Mutational analysis of a minibinder designed against 8-oxo-dGTP diphosphatase

Target, 8-oxo-dGTP diphosphatase from Gammaproteobacteria: MKQRLQVAVAIIFNAEQQVLIARRHAHQHQGDRWEFPGGKREANETRFQALQREIEEEVGLLVHQAEPMMQIVHDYAELEVELDVWIVSEFSGEAIGKEGQALEWCALADLDNKEFPAANIEIIERLTSLYAI

Starting design, a 93-residue minibinder: MDLELLLKIVIRYDGEKRIIEVFDLDEEEYYVVLERFERNGEKFRAEFTIKKSEIFKFLKVKFKRAKGFKDYEIEIEPLAEEFEDVKDLLKNR

Predicted complex (target, then binder):
Amino acid sequence: MKQRLQVAVAIIFNAEQQVLIARRHAHQHQGDRWEFPGGKREANETRFQALQREIEEEVGLLVHQAEPMMQIVHDYAELEVELDVWIVSEFSGEAIGKEGQALEWCALADLDNKEFPAANIEIIERLTSLYAI
Amino acid sequence: MDLELLLKIVIRYDGEKRIIEVFDLDEEEYYVVLERFERNGEKFRAEFTIKKSEIFKFLKVKFKRAKGFKDYEIEIEPLAEEFEDVKDLLKNR
């Protein structure tokens, strides 16, 4: 019986059309990569509730509206990790790394200069398709 | 109702294999895209809807990425008339 972990992931643009990214603290040098903000969905939450809670907890933003963008499943031998990726269309507050992580507002064209996990590279490719100039 | 497969693409580069399948979601506005791929030895699948007007831009991005490798291969199986010319995206390299 394969366990399934659901992870809400947010794509958040500022007024300059830059996307919010975060960098994990490197505890043993595996965490120098950038990622899009998000976290594990809990059993008592809808998908949208999980997105709202994780974004407020992690970066201090209040998500008011979001639309589904894509789902990505990473298939491990004993676990499936599903990234449930949303484009946030309305939010309030100012982003701050509430868990001590570094935050950056990054232009889409500059994302290629950052190291991301494999699943997040797929998200970047989809964003390039959606928002190419 | 089962979705109709309209296009299948197999992309190979740098030892990676990616399968892209495009399905008709509704006749006027949207496709569904399914992808299966490996990256760094790990297996993934992805699913999203896309406006029909945006599908060729999406495919162009995928082809551009593959063309960054010397040993790429792209196999295209158009199953619907609207995709008969998708191979033309390769000519603009």

The site comprised a target strand running through Gln71, Val73 and Asp75, and a neighboring helical surface bearing Ala118, Ala119, Glu122, Glu125, Arg126 and Ser129. Strand 4 of the binder paired with the target strand through the backbones of Lys43, Arg45 and Glu47, while binder Arg18, Arg39, Lys62 and Arg65 formed salt bridges to the helical glutamates. All structures and binding outcomes described here were predicted by a computer model of the interface, and none was measured.

In round 1, E42H left predicted binding essentially unchanged and was not kept. Glutamate and histidine at this strand 4 position both lay against target His74 and hydrogen-bonded to it, suggesting that the contact did not need a negative charge.

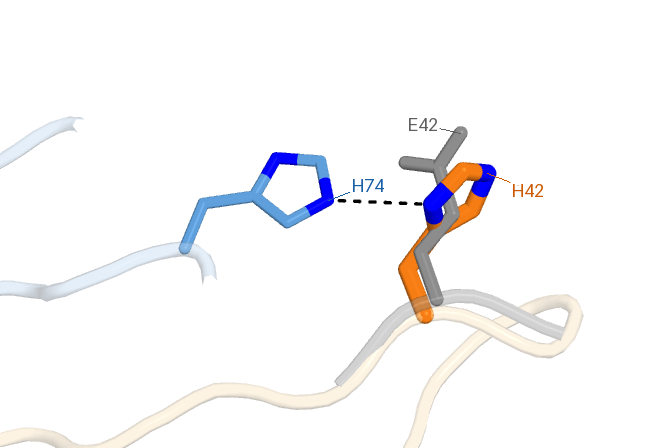
E42H beside target His74, with the old side chain in gray, the new one in orange and the target in blue. These views use one predicted model apiece and draw its polar contacts as dashes; some don't hold up in repeat predictions, and the text doesn't count them.

Round 2 introduced E35L+R39P, which was expected to enhance affinity and became the best design so far. On binder strand 3, Leu35 removed a negative charge from beside target Glu122. In the following loop, Pro39 gave up the arginine's salt bridge to Glu122 and its contacts with target Ala118 and Ile121. Neither new residue steadily touched the target, but binder Leu34 now met Glu122, Arg36 formed a salt bridge to it, and Arg18 gained one to target Glu125. Relief of repulsion and a rearranged loop may both have helped, although their effects were not separated.

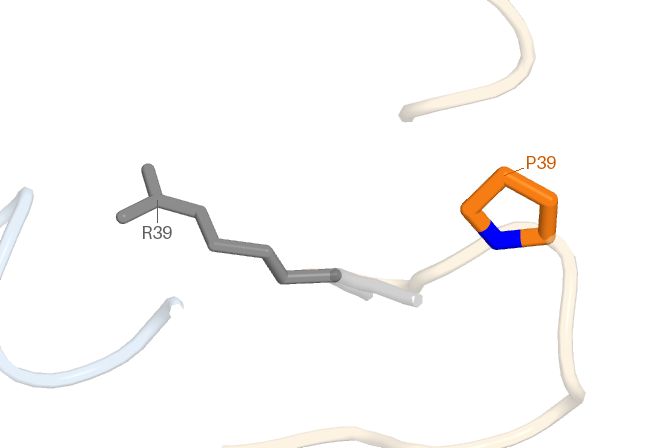
R39P, with the old binder overlaid on the new pose and no target residue near enough to draw.

E42D, in round 3, was computed to be about neutral and was set aside. The shorter acid rested on target His74, which binder Glu42 now only grazed, but this and small contact changes elsewhere brought no net benefit.

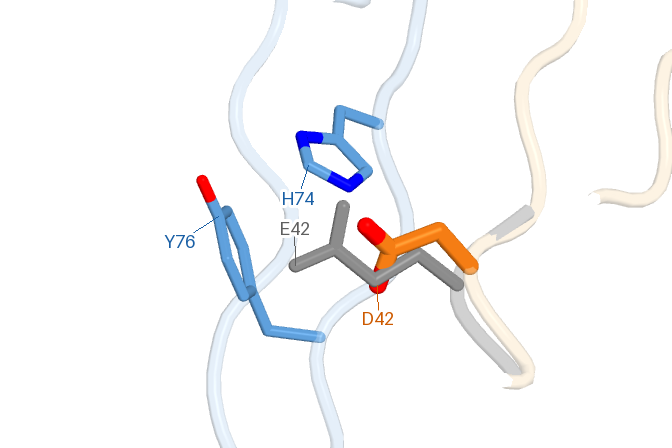
E42D with target His74 and Tyr76.

Round 4 tested R18L+F44Y+V61N, which greatly reduced predicted binding and was discarded. Leu18, on binder strand 2, could not maintain the salt bridges to target Glu122 and Glu125. In helix 1, polar Asn61 lost the valine's packing against target Glu125 and Ser129. Tyr44, on strand 4, kept most of the phenylalanine's contacts and added a hydrogen bond to Glu122. Lost charge pairing and helix packing plausibly contributed, but no single mutation could be blamed.

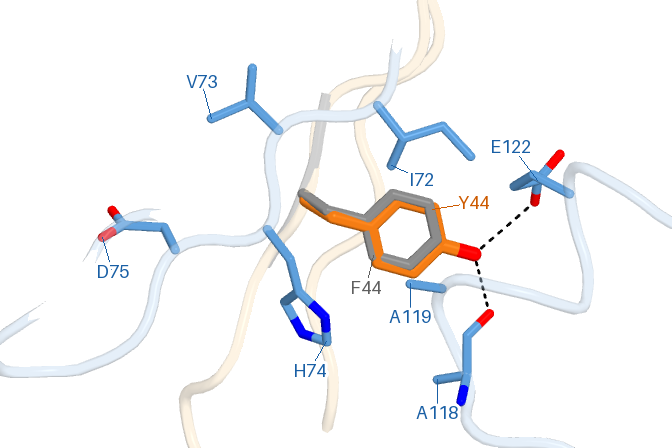
F44Y among target Ile72, His74, Ala118, Ala119 and Glu122.

With E42F in round 5, the design was about as likely to bind as before, by the model, and Glu42 was retained. The ring lay against target Asp75, whereas the glutamate had brushed His74 and Tyr76. Binder Arg36 lost its salt bridge to target Glu122, which may have offset the new contact.

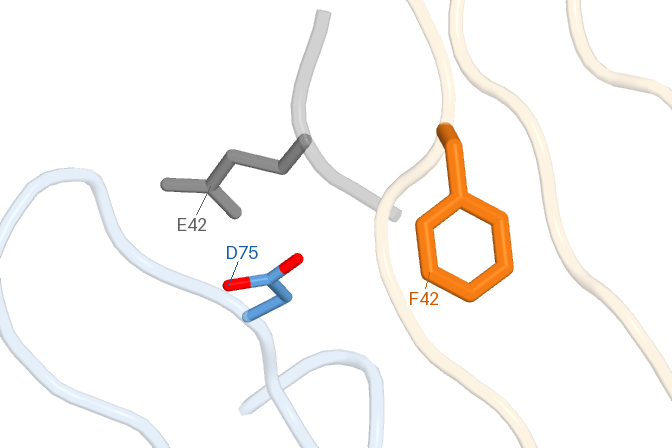
E42F near target Asp75, with the old binder overlaid on the new pose.

In round 6, K43L+R45Y+R65M was computed to be strongly unfavorable and was not carried forward. Binder Leu43 and Tyr45 preserved the backbone hydrogen bonds to target Asp75 and Val73. Met65, in helix 1, still touched target Glu125 but could not form a salt bridge, and the bridges from binder Arg18 to Glu125 and Arg36 to Glu122 also disappeared. Removing three positive charges probably suited this acidic site poorly, even with the strand pairing intact.

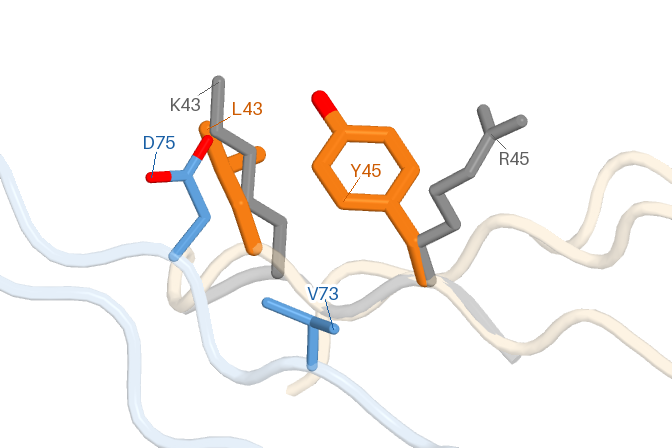
R45Y and K43L opposite target Val73 and Asp75.

Round 7 made the single mutation F44I, which improved predicted binding and was adopted. Isoleucine kept the contacts with target His74, Ala118 and Ala119 while giving up those with Ile72 and Glu122. Binder Arg36 gained a hydrogen bond to the Ala118 backbone. A smaller, beta-branched side chain suits a strand and may have fitted better against the two alanines, despite reaching less of the target.

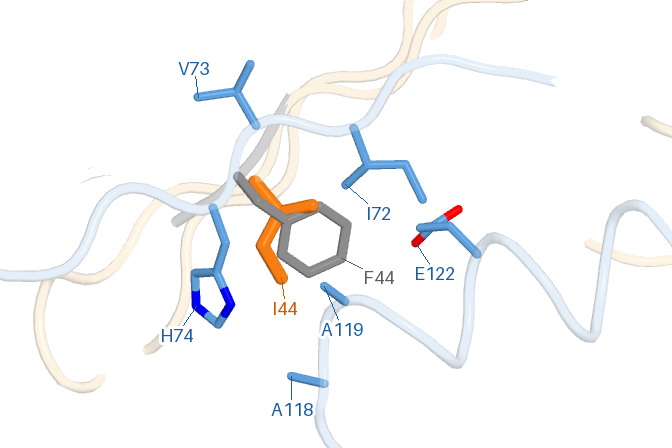
F44I with target Ile72, His74, Ala118, Ala119 and Glu122.

P39R+I44F, in round 8, made the design much less likely to bind, by the model, so Pro39 and Ile44 stayed. Both mutations restored starting residues. Binder Arg39 touched target Ala118 without recovering its salt bridge, and Phe44 met the same residues as isoleucine. Binder Arg36, however, lost its bonds to target Ala118 and Glu122, perhaps because the larger side chains crowded it. The drop exceeded the gain from F44I, suggesting that Pro39 also mattered.

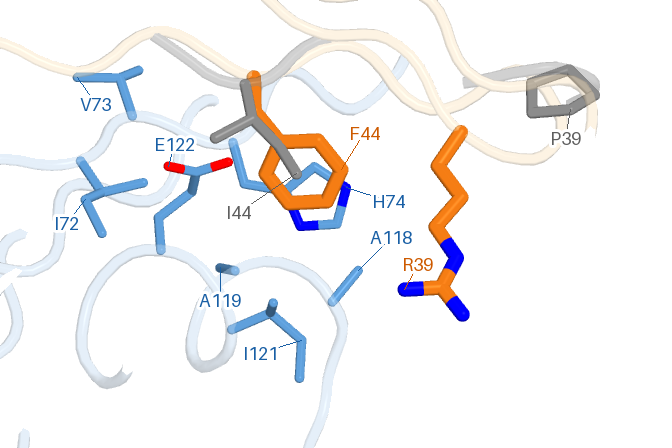
I44F and P39R near target His74, Ala118, Ala119, Ile121 and Glu122.

In round 9, K57R was expected to have little effect on affinity and was not retained. Either basic residue in binder helix 1 hydrogen-bonded to the backbone of target Ser129. Packing shifted from Ser129 to target Ala132, apparently an even exchange.

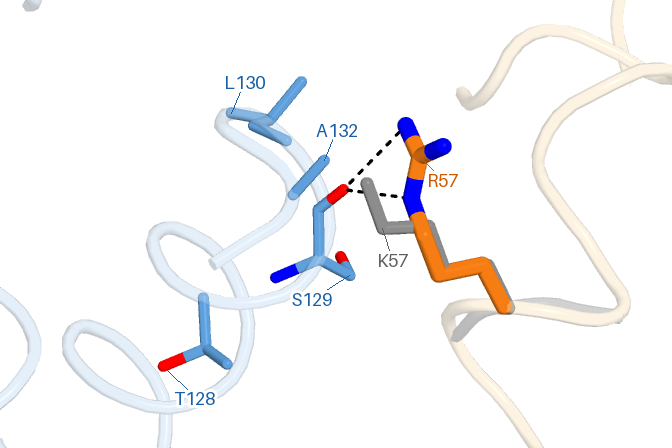
K57R beside target Thr128, Ser129, Leu130 and Ala132.

K60R followed in round 10, leaving predicted binding about the same and the best design so far in place. Neither side chain at this helix 1 position made a lasting contact with the target.

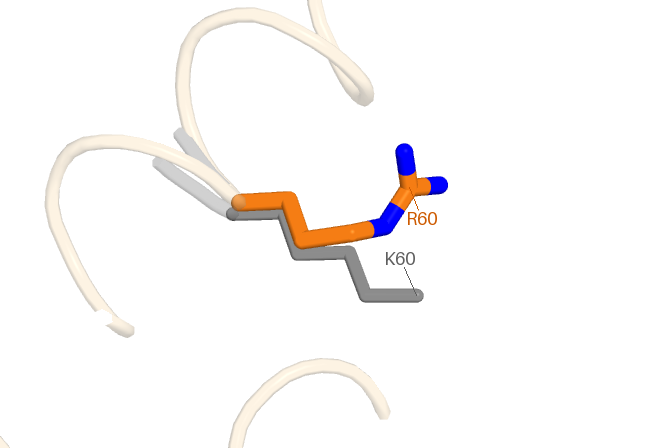
K60R, with no target residue close enough to be shown.

Round 11 tested I44Y, which was expected to reduce affinity and was dropped. Tyrosine contacted target His74, Ala118 and Ala119 just as isoleucine had. Elsewhere, binder Glu42 lost contact with target Tyr76 and binder Arg36 reached target Ile121. These changes did not clearly explain the result, but it agreed with round 7 in favoring isoleucine over an aromatic ring.

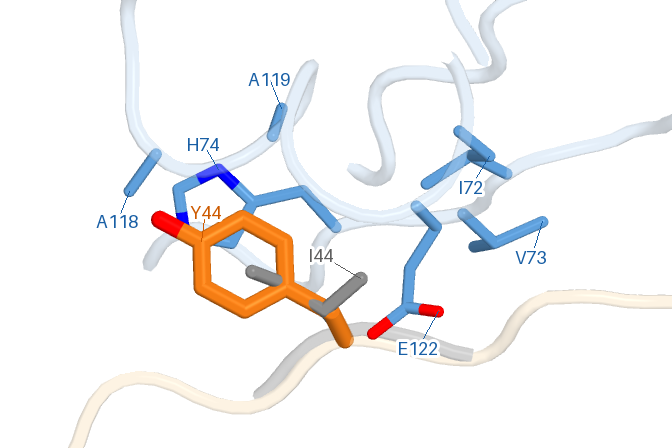
I44Y among target His74, Ala118, Ala119 and Glu122.

In round 12, L34V+T49P+G68R was computed to be favorable, and all three mutations joined the best design so far. Arg68, in binder helix 1, formed a salt bridge to target Asp112, where glycine had offered no steady contact. On strand 4, Pro49 kept the backbone hydrogen bond to target Arg126, as proline's carbonyl can still accept one. Val34, on strand 3, only skimmed target Glu122, which leucine had rested against, and binder Val61 gained contact with target Thr128. The new charge pair was a plausible source of the gain, although it was not tested alone.

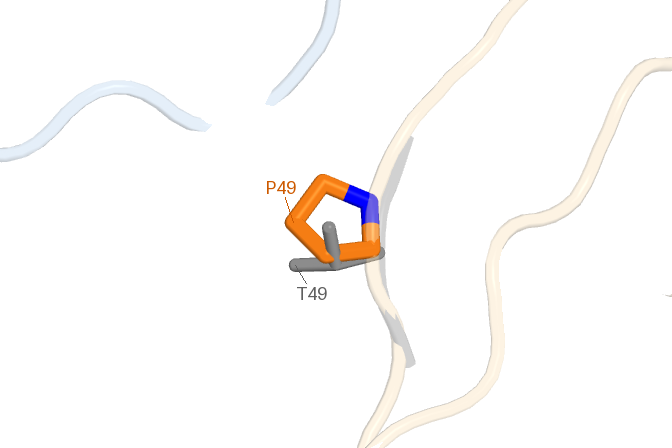
T49P, with no target residue within drawing range.

Round 13 combined I44V+E47F+E54K, which reduced predicted binding and was not kept. Binder Val44 still reached target His74 but no longer Ala118 or Ala119, and binder Arg36 lost its hydrogen bond and salt bridge. Phe47 maintained the strand pairing and added packing against target Gln71 and Val73, while Lys54 in helix 1 lost the glutamate's faint contacts with target Arg126 and Leu130. Valine may have been too small for its site, though the other mutations could also have contributed.

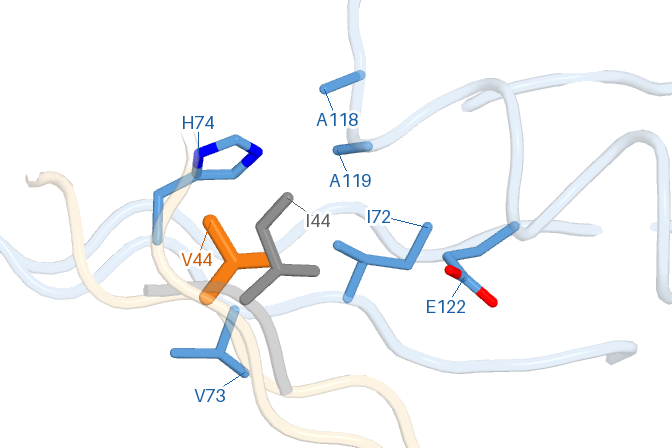
I44V with target Ile72, His74, Ala118 and Ala119.

E42M+R45F+A46S, in round 14, was expected to reduce affinity sharply and was discarded. All three mutations lay on binder strand 4. Met42 lost the hydrogen bond to target His74 and the contact with Tyr76, Ser46 touched target Ile72 instead of Glu122, and Phe45 kept the backbone bond to target Val73. As in round 6, a large loss accompanied an aromatic replacement of Arg45. Its side chain may therefore have mattered, but neither round isolated it, and its contacts offered no explanation.

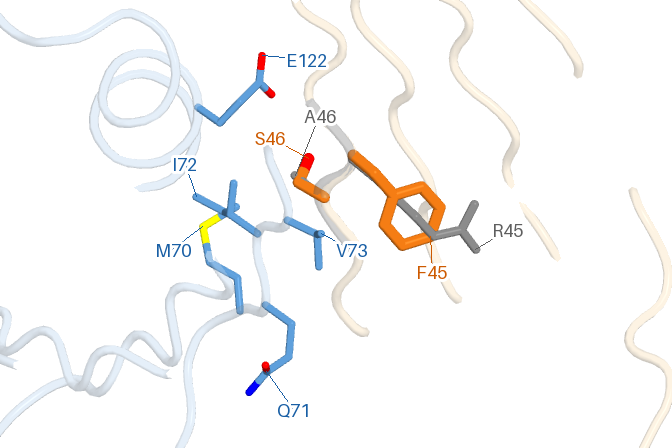
A46S and R45F near target Met70, Gln71, Ile72, Val73 and Glu122.

In round 15, F58L was computed to be roughly neutral, and Phe58 remained. Leucine at this helix 1 position kept contact with target Ser129 but not Arg126, while binder Val34 settled against target Glu122. The ring's reach to Arg126 thus appeared dispensable.

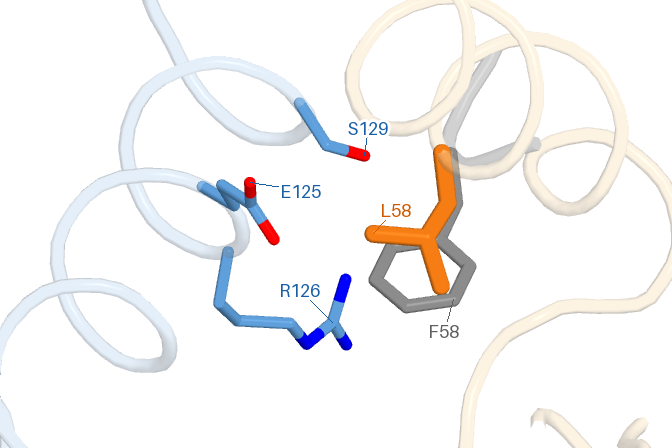
F58L beside target Glu125, Arg126 and Ser129.

Round 16 introduced R36F, which made the design less likely to bind, by the model, and was not adopted. From binder strand 3, phenylalanine lay against target Ala118 and Glu122, but it could replace neither the arginine's hydrogen bond to the Ala118 backbone nor its salt bridge to Glu122. Nonpolar packing was apparently an inadequate substitute for these polar interactions.

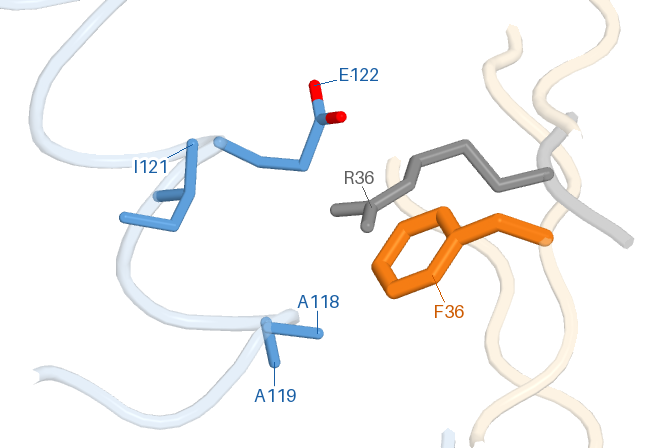
R36F with target Ala118, Ala119, Ile121 and Glu122.

The best design overall came from round 12 and carried L34V+E35L+R39P+F44I+T49P+G68R. Its predicted binding was greatly improved over the starting design, and its interface was modelled with confidence.

Final design: MDLELLLKIVIRYDGEKRIIEVFDLDEEEYYVVVLRFEPNGEKIRAEFPIKKSEIFKFLKVKFKRAKRFKDYEIEIEPLAEEFEDVKDLLKNR

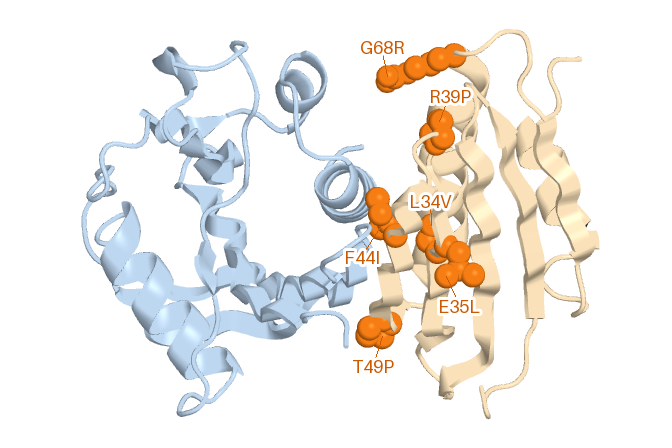
The final complex, with the target in pale blue, the binder in pale orange and side chains that differ from the start as orange spheres.

Taken together, the predictions favored a binder whose backbone at positions 43, 45 and 47 paired with target Asp75, Val73 and Gln71. Position 44 did best with a medium-sized, branched hydrophobic residue, isoleucine, against target His74, Ala118 and Ala119. Binder Phe48, Ile50 and Val61 supplied further packing around target Met70, Arg126 and Ser129. The acidic target surface was best matched by basic binder residues: Arg36 at Glu122, Lys62 at Glu122 and Glu125, Arg65 at Glu125 and Arg68 at Asp112. Of these, only Arg36 was tested by a single mutation. Binder position 42 tolerated histidine, aspartate or phenylalanine, and positions 57, 58 and 60 accepted conservative changes.

The predictions argued against aromatic residues at binder positions 36 and 44. Less certainly, because the evidence came from combined mutations, they also disfavored an acid at 35 beside target Glu122, arginine in place of Pro39, valine at 44, a polar residue at 61, and uncharged replacements for Arg18, Arg45 or Arg65.